Target, a MerR family DNA-binding transcriptional regulator from Alphaproteobacteria: MTYTITDLATEFGVTPRALRFYEEKGMLAPERRGQARLYSKRDRARLKLILNGRDVGLTLYEIRTILDLYDGDAEGTARQYRHALGIFRRRMEAVKKLRDEAEAQLAKLETACRDFEGRLSPKAPKDDSVKPVGSKHKTRAA

Starting design, a 71-residue minibinder: GELEEIKEALKRVDPNNEFMVFLLEVMVVDILEKLKENGKDDEDNEEWRQAKKLLAEIEKRQREIAARKAQ

The predicted pose of the binder on its target:
């Protein structure tokens, strides 16, 4: 079964430009019949992997490396898994660093917010210019 | 063989590792394509039959993943 560029673009919510880009990068290999690009079931499976890899934050280079392993080599499954494992471990470590950095930034923002709140309201939760009629202040978080 | 390793891998895929299911599809489709290039795309060929059956199982797993996300 073959697919046109429009078939794949519609099915996966990608642009024809993206599909041509993946072809230029050697990640898809449609057959040319006249001016039409005909994508195979292999191309469709590879596109699904590309999109899923991008969703977890792999670079195109990393995804291509995984695809190249299966494209040109009939080696055992264990070697293929070991290669993919290395790529995922590197991405996981990168994401952990981003998480730690974001947590550090959040802590600094929380501290600054507490400081600013203290300067705005020596006793009350921060509105010295406007007050609700007949009620108590009470602010929860922040 | 290689198909048996892929089948075992599919049984052990963590539900949160959707990438592995797509990776296994690429592997099986590649085997099918190589068999076809060698003129072994024949229901009398056991490897062809096993690869087609495994692909159907992977596609079923993908539909189950899609159904779970739709909830």
């Amino acid at each position: 079964m073959t697919y046109t560029i429009t078939d794949l673009a519609t099915e996966f919510g990608v642009t024809p430009r993206a599909l041509r880009f993946y072809e230029e990068k050697g990640m898809l290999a449609p057959e040319r019949r006249g001016q039409a690009r005909l994508y195979s079931k292999r191309d469709r499976a590879r596109l699904k992997l590309i999109l899923n890899g991008r969703d977890v934050g792999l670079t195109l280079y990393e995804i291509r490396t995984i695809l190249d392993l299966y494209d040109g080599d009939a080696e055992g499954t264990a070697r293929q898994y070991r290669h993919a494992l290395g790529i995922f471990r590197r991405r996981m470590e990168a994401v952990k660093k981003l998480r730690d950095e974001a947590e550090a930034q959040l802590a600094k923002l929380e501290t600054a917010c507490r400081d600013f709140e203290g300067r705005l309201s020596p006793k009350a939760p921060k509105d010295d210019s406007v007050k609700p009629v007949g009620s108590k202040h009470k602010t929860r978080a922040a | 063989g290689e198909l048996e390793e892929i089948k075992e891998a599919l049984k052990r895929v963590d539900p949160n590792n959707e990438f592995m299911v797509f990776l296994l599809e690429v592997m099986v489709v590649d085997i099918l394509e190589k068999l076809k290039e060698n003129g072994k795309d024949d229901e009398d060929n056991e490897e062809w039959r096993q690869a087609k059956k495994l692909l159907a199982e992977i596609e079923k797993r993908q539909r189950e993943i899609a159904a779970r996300k739709a909830q």

The site was a largely helical patch of the target, met by the binder's second helix. Binder Phe19 sat among target Leu49, Gly53, Leu58, Ile66 and Phe88 and made a backbone hydrogen bond to Asn52. Binder Phe22, Leu23 and Val26 also gathered around target Leu49, while binder Met27 lay against target Tyr70 and binder Val29 against target Lys41, Arg42 and Ala45. Salt bridges joined binder Glu25 to target Lys48 and binder Asp30 to target Arg42. From the binder's third helix, Gln62 added a hydrogen bond to the same lysine.

All structures and outcomes here were predicted by computation, and none was tested in the laboratory. Each candidate was made from the running best, which at first was the starting design.

The first candidate combined Glu5→Ser in the binder's first helix with Val26→Gln in the second, and was expected to bind less avidly than the running best. Binder Glu5 had only grazed the target, whereas Val26 had nestled against target Ala45, Arg46, Leu49 and Tyr70. Glutamine traded that packing for a hydrogen bond to the backbone of target Leu67, and binder Phe19 lost part of its usual seating. A polar group on this nonpolar surface was the likelier cause, though the swaps were not separated.

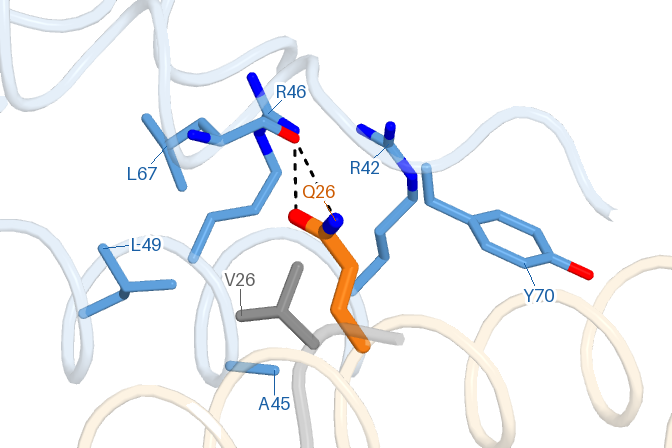
Val26→Gln near target Ala45, Arg46, Leu49, Leu67 and Tyr70, with the old side chain gray, the new one orange and target residues blue. Dashes in these pictures mark polar contacts in a single prediction; a bond that most other predictions lack is treated as absent in the text.

Predicted affinity following Leu23→Phe, in the second helix, turned out lower. The leucine had rested on target Leu49, and the ring kept that contact while also reaching target Ile66. The contacts did not explain the decline, although a rigid ring may have been harder to fit there.

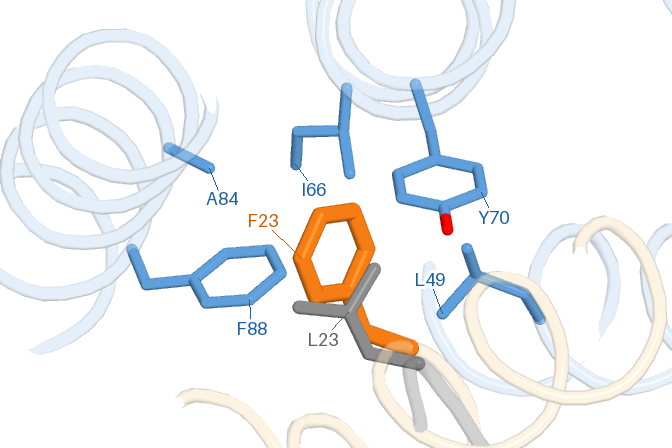
Leu23→Phe among target Leu49, Ile66, Tyr70 and Phe88.

Versus the running best, the candidate with Lys40→Glu and Glu59→Gln was probably much the weaker binder. Binder Lys40 lay in a loop and Glu59 in the third helix, and neither had been in steady contact with the target. One swap reversed a charge and the other removed one, but the variant could not be placed reliably on the target, so the cause stayed open.

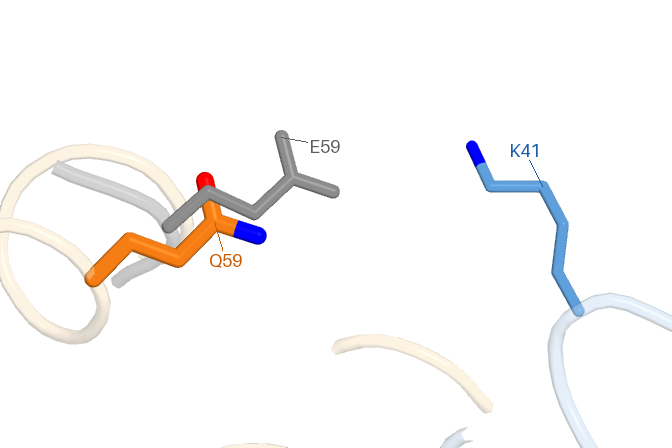
Glu59→Gln, shown with target Lys41.

Glu59→Asp alone was computed to be unfavorable for binding. It kept the negative charge and shortened the side chain by one carbon, yet the binder's placement again became uncertain. With no lasting target contact to lose at this position, the interface offered no explanation. The starting design remained the running best.

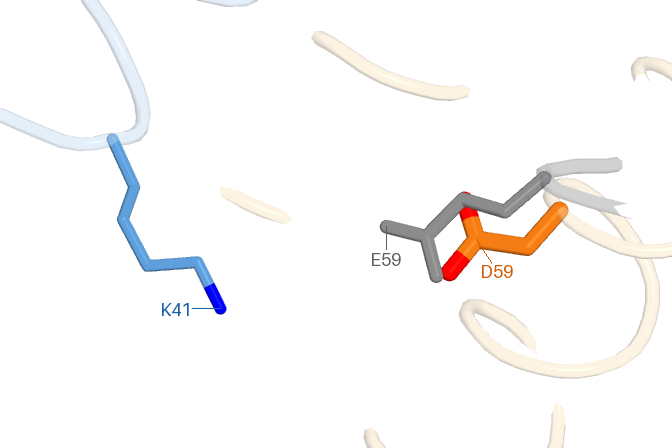
Glu59→Asp, shown with target Lys41.

Met27→Asn likely made the design a tighter binder than the running best. Midway along the second helix, methionine had lain across target Tyr70, Thr77 and Tyr81. Asparagine still touched Tyr70, and its amide formed a hydrogen bond to target Gln80. Nearby, binder Leu23 gained contact with target Tyr81, and binder Val26 with target Leu67. The shorter side chain may both have supplied a polar partner and let its neighbors settle closer. This swap was carried forward.

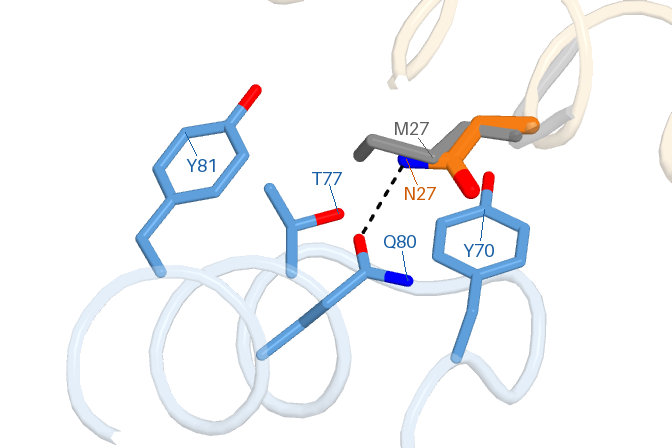
Met27→Asn beside target Tyr70, Thr77, Gln80 and Tyr81.

The modelled consequence of Phe19→Val was greatly weakened binding. The phenyl ring had occupied the hydrophobic pocket formed by target Leu49, Gly53, Leu58, Ile66 and Phe88. With valine, no dependable bound arrangement emerged. A short, branched side chain presumably could not reach far enough to fill that space.

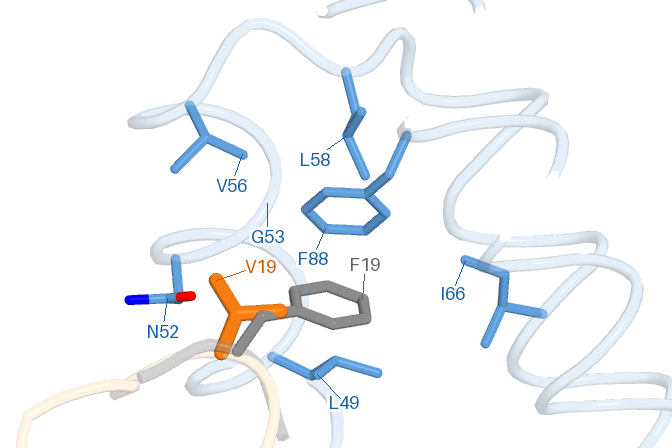
Phe19→Val laid onto the earlier design's pose, among target Leu49, Gly53, Leu58, Ile66 and Phe88.

The Val29→Gln mutant was expected to bind far less avidly than the running best. Valine, further along the second helix, had leaned on target Arg42 and Ala45, and the mutant's position on the target was too uncertain to assign contacts. A flexible amide was plausibly a poor match for the alanine's methyl group and the arginine's hydrocarbon stem.

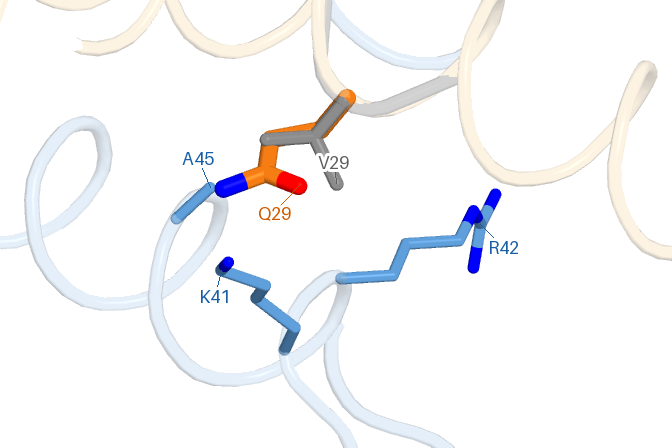
Val29→Gln laid onto the earlier design's pose, beside target Lys41, Arg42 and Ala45.

Computed affinity following Glu25→Val and Glu59→Asn turned out much lower. Binder Glu25 had covered target Ala45 and formed a salt bridge with target Lys48, while binder Glu59 had only brushed target Arg44. The variant gave no trustworthy complex. Valine could not pair with the lysine's charge, which suggested a cause, but a swap at binder position 59 had already been unfavorable alone, so either change might have contributed.

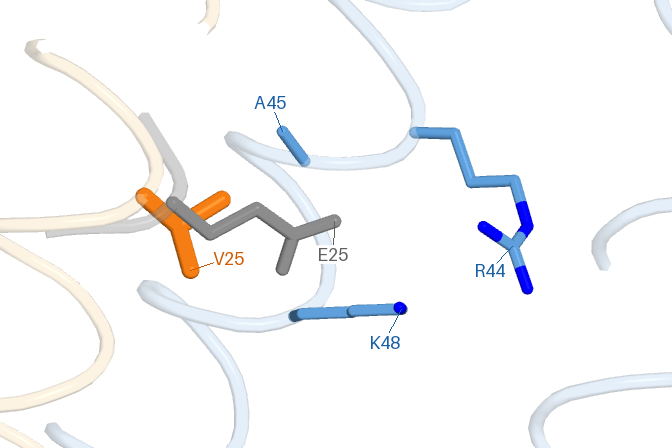
Glu25→Val laid onto the earlier design's pose, near target Arg44, Ala45 and Lys48.

Against the running best, the candidate carrying Val26→Met and Asn27→Leu was probably a far weaker binder. Binder Val26 had fitted against target Ala45, Arg46, Leu49 and Leu67, and binder Asn27 had hydrogen-bonded to target Gln80. How the new residues sat could not be established. Leucine had no polar group for that bond, and the longer methionine might have crowded its surroundings, but the pair did not distinguish these possibilities.

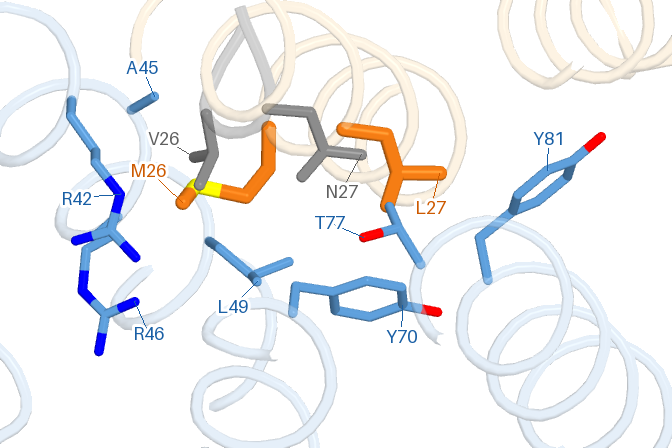
Val26→Met and Asn27→Leu with target Ala45, Arg46, Leu49, Tyr70 and Tyr81.

Asn27→Leu by itself was predicted to be strongly unfavorable for binding. Leucine stayed against target Tyr70, but the hydrogen bond to target Gln80 disappeared. Binder Val26 also lost touch with target Leu67, and binder Glu2 lost a hydrogen bond to target Tyr70. Since the two side chains were similar in size, the result pointed to the amide as asparagine's useful feature. It also meant that the previous candidate's decline did not require the methionine.

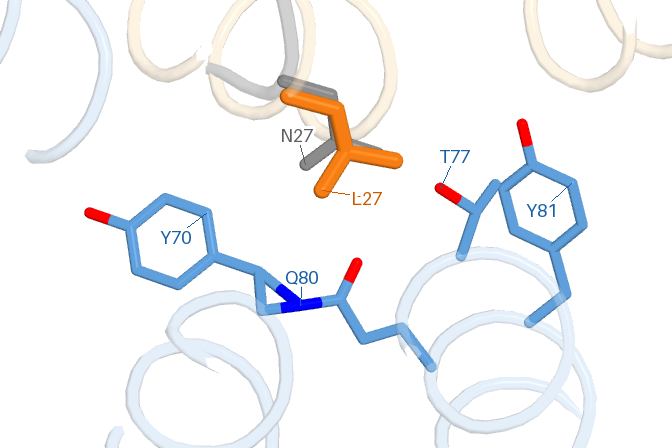
Asn27→Leu beside target Tyr70, Thr77, Gln80 and Tyr81.

Asp30→Leu together with Glu33→Trp likely made the design a much looser binder than the running best. In the second helix, Asp30 had formed a salt bridge with target Arg42 and rested on target Tyr70, while binder Glu33 had just reached the same arginine. No clear binding mode was found afterward. Replacing both acids with hydrophobic groups beside a positive charge probably spoiled the electrostatic match, though neither swap was tried alone.

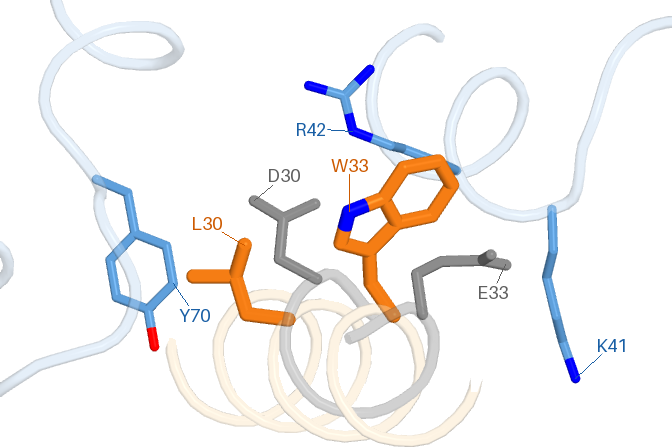
Asp30→Leu and Glu33→Trp laid onto the earlier design's pose, near target Lys41, Arg42 and Tyr70.

The predicted consequence of Phe22→Leu was strengthened binding. From the second helix, leucine touched target Lys48, Leu49 and Asn52, just as phenylalanine had, so the contacts alone did not account for the gain. The smaller, more adaptable side chain may have covered that surface with less strain. Leu22 joined Asn27 in the running best.

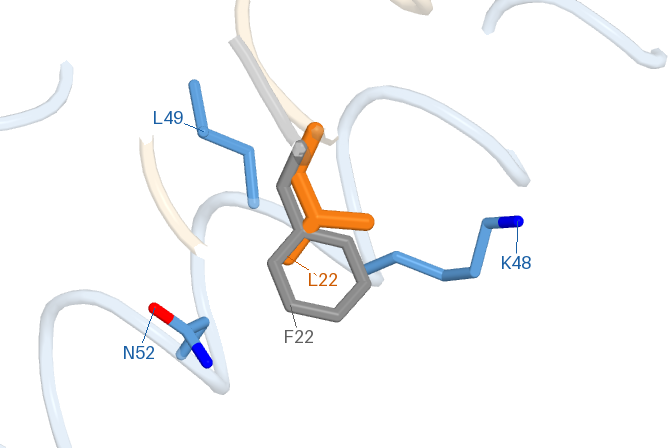
Phe22→Leu against target Lys48, Leu49 and Asn52.

The Val26→Leu mutant was expected to bind about as avidly as the running best. Leucine held on to target Ala45, Arg46 and Leu49 but not Leu67. Elsewhere, binder Val29 gained target Lys41, while binder Leu23 lost target Ile66 and binder Glu2 lost target Asp73. The position seemed to tolerate a slightly larger aliphatic group without profiting from it, and valine was retained.

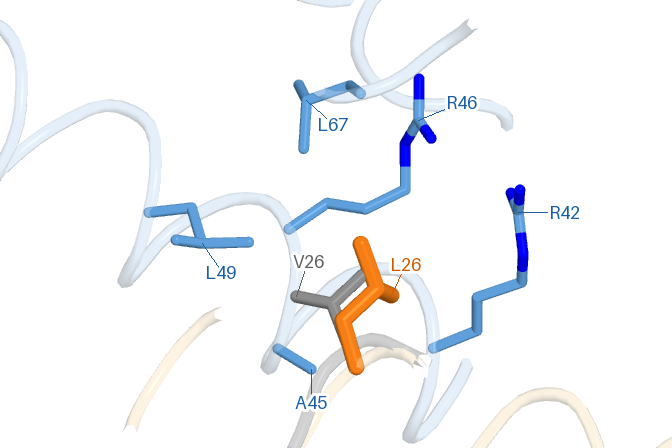
Val26→Leu among target Ala45, Arg46, Leu49 and Leu67.

Modelled affinity following Phe19→Tyr turned out lower. Tyrosine remained against target Leu49, Gly53 and Phe88 and added Asn52, but it no longer met target Leu58 or Ile66. Its hydroxyl was probably costly to bury in the hydrophobic pocket. The penalty was milder than with valine, consistent with an aromatic ring still doing part of the job.

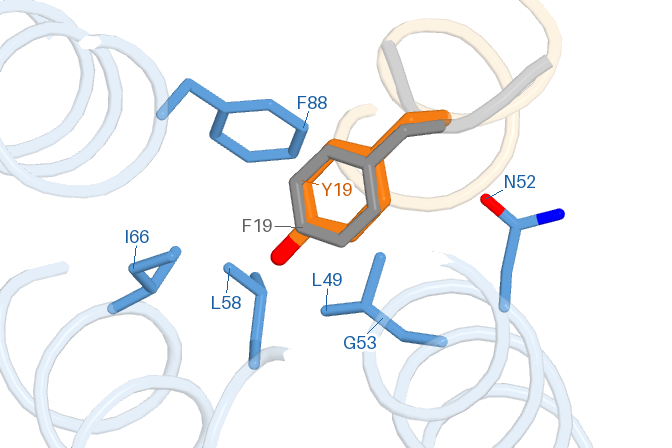
Phe19→Tyr among target Leu49, Asn52, Leu58, Ile66 and Phe88.

Compared with the running best, the Asn27→Trp variant was probably the weaker binder by a wide margin. Tryptophan touched target Tyr70 but made no hydrogen bond to target Gln80. Binder Phe19, Leu23 and Asp30 picked up packing contacts, whereas binder Glu18 lost its hydrogen bond to target Asn52 and binder Glu2 left target Gly72 and Asp73. The extra packing apparently could not make up for the lost polar bonds.

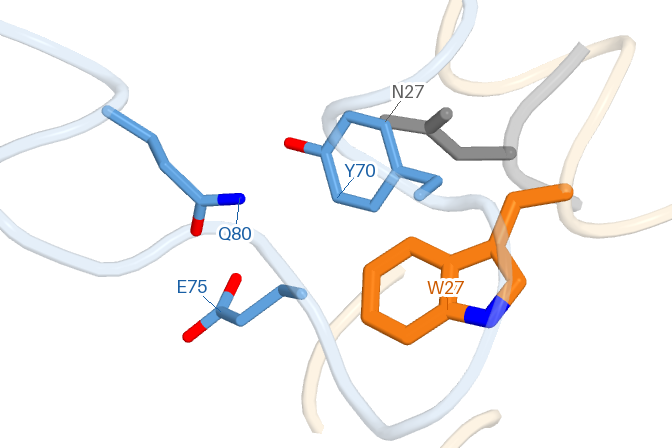
Asn27→Trp beside target Tyr70, Glu75 and Gln80.

Val29→Tyr with Lys34→Tyr, both in the second helix, was computed to be favorable for binding. In the running best, Val29 had touched only target Arg42, whereas tyrosine spread over target Lys41, Arg42 and Ala45. Binder Lys34 had skimmed target Asp71 and Gly72, and its replacement made no lasting contact. A ring lying along the long basic side chains was a plausible source of the gain, but neither swap was isolated. Both were carried forward.

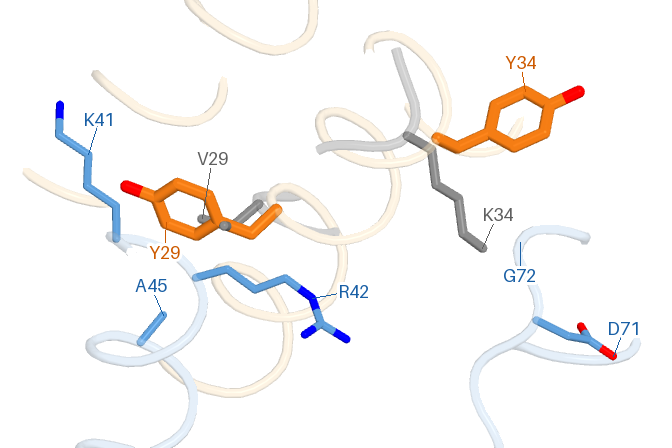
Val29→Tyr and Lys34→Tyr with target Lys41, Arg42, Ala45, Asp71 and Gly72.

Glu18→Asp with Asn27→Tyr likely produced a far looser binder than the running best. Glu18, early in the binder's second helix, had lain against target Asn52 and hydrogen-bonded to it, but the shorter aspartate had no steady partner. The tyrosine met target Tyr70 and Thr77 without bonding to Gln80. The binder also shifted on the target, and its Gln62 lost the hydrogen bond to target Lys48. This agreed with the other replacements of Asn27, although the aspartate's share was unknown.

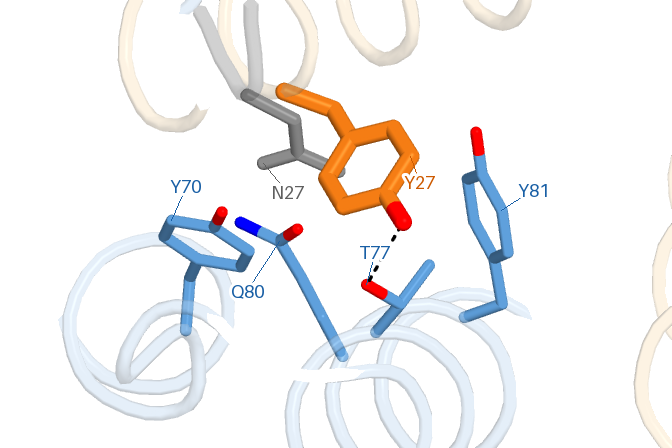
Asn27→Tyr beside target Tyr70, Thr77, Gln80 and Tyr81.

The expected consequence of Glu2→Met and Glu18→Gln was essentially preserved binding. Position 2, in the binder's first helix, only grazed the loop around target Tyr70 with either side chain, and binder Glu5 gained a contact with target Ala74. Glutamine at binder position 18 gave up the packing against target Asn52 but kept the hydrogen bond, suggesting that reach mattered more there than charge. Neither swap was kept.

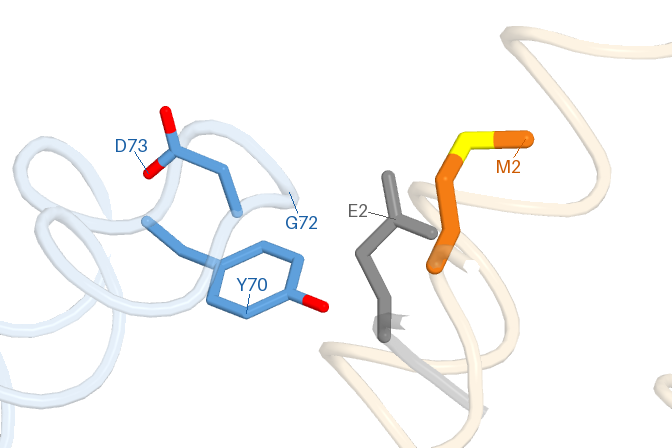
Glu2→Met near target Tyr70, Gly72 and Asp73.

The best design overall carried Phe22→Leu, Met27→Asn, Val29→Tyr and Lys34→Tyr. It was predicted to bind far better than the starting design, and its interface was modelled with confidence.

Final design: GELEEIKEALKRVDPNNEFMVLLLEVNVYDILEYLKENGKDDEDNEEWRQAKKLLAEIEKRQREIAARKAQ

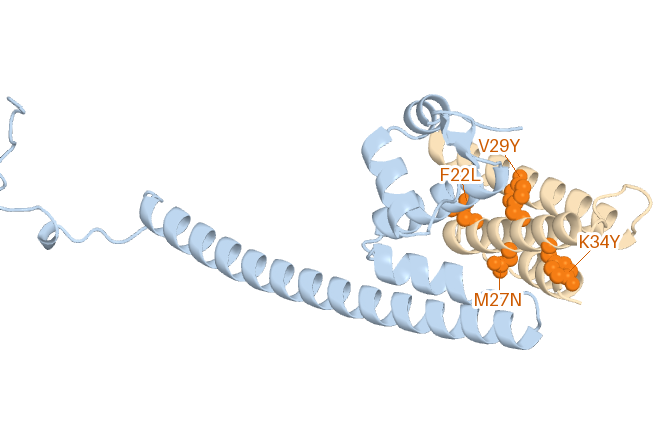
The whole final complex, with the target pale blue, the binder pale orange and the side chains that differ from the start as orange spheres.

For this target, the predictions favored a binder helix with a nonpolar face centered on target Leu49. That face had phenylalanine at position 19 for the pocket by target Ile66 and Phe88, leucine rather than phenylalanine at binder positions 22 and 23, and valine or leucine at 26. Binder Met20 also rested on target Tyr81, though it was never varied. Tyrosine at binder position 29, covering target Lys41, Arg42 and Ala45, was favored in combination with binder Tyr34.

Around that face, the predictions favored polar side chains matched to particular partners. The clearest case was binder Asn27, bonded to target Gln80. Glutamate or glutamine at binder position 18 reached target Asn52, binder Glu25 and Gln62 engaged target Lys48, and binder Asp30 paired with target Arg42, although the evidence for the salt bridges came only from paired swaps.

The changes to avoid, by these predictions, were shrinking binder Phe19 or giving it a hydroxyl, putting a hydrophobic or aromatic residue at 27, and placing glutamine at 29 and possibly 26. Removing the acids at 25 and 30 also looked risky. Binder Glu59 was best left alone, since every candidate that altered it fared worse despite its slight contact with the target.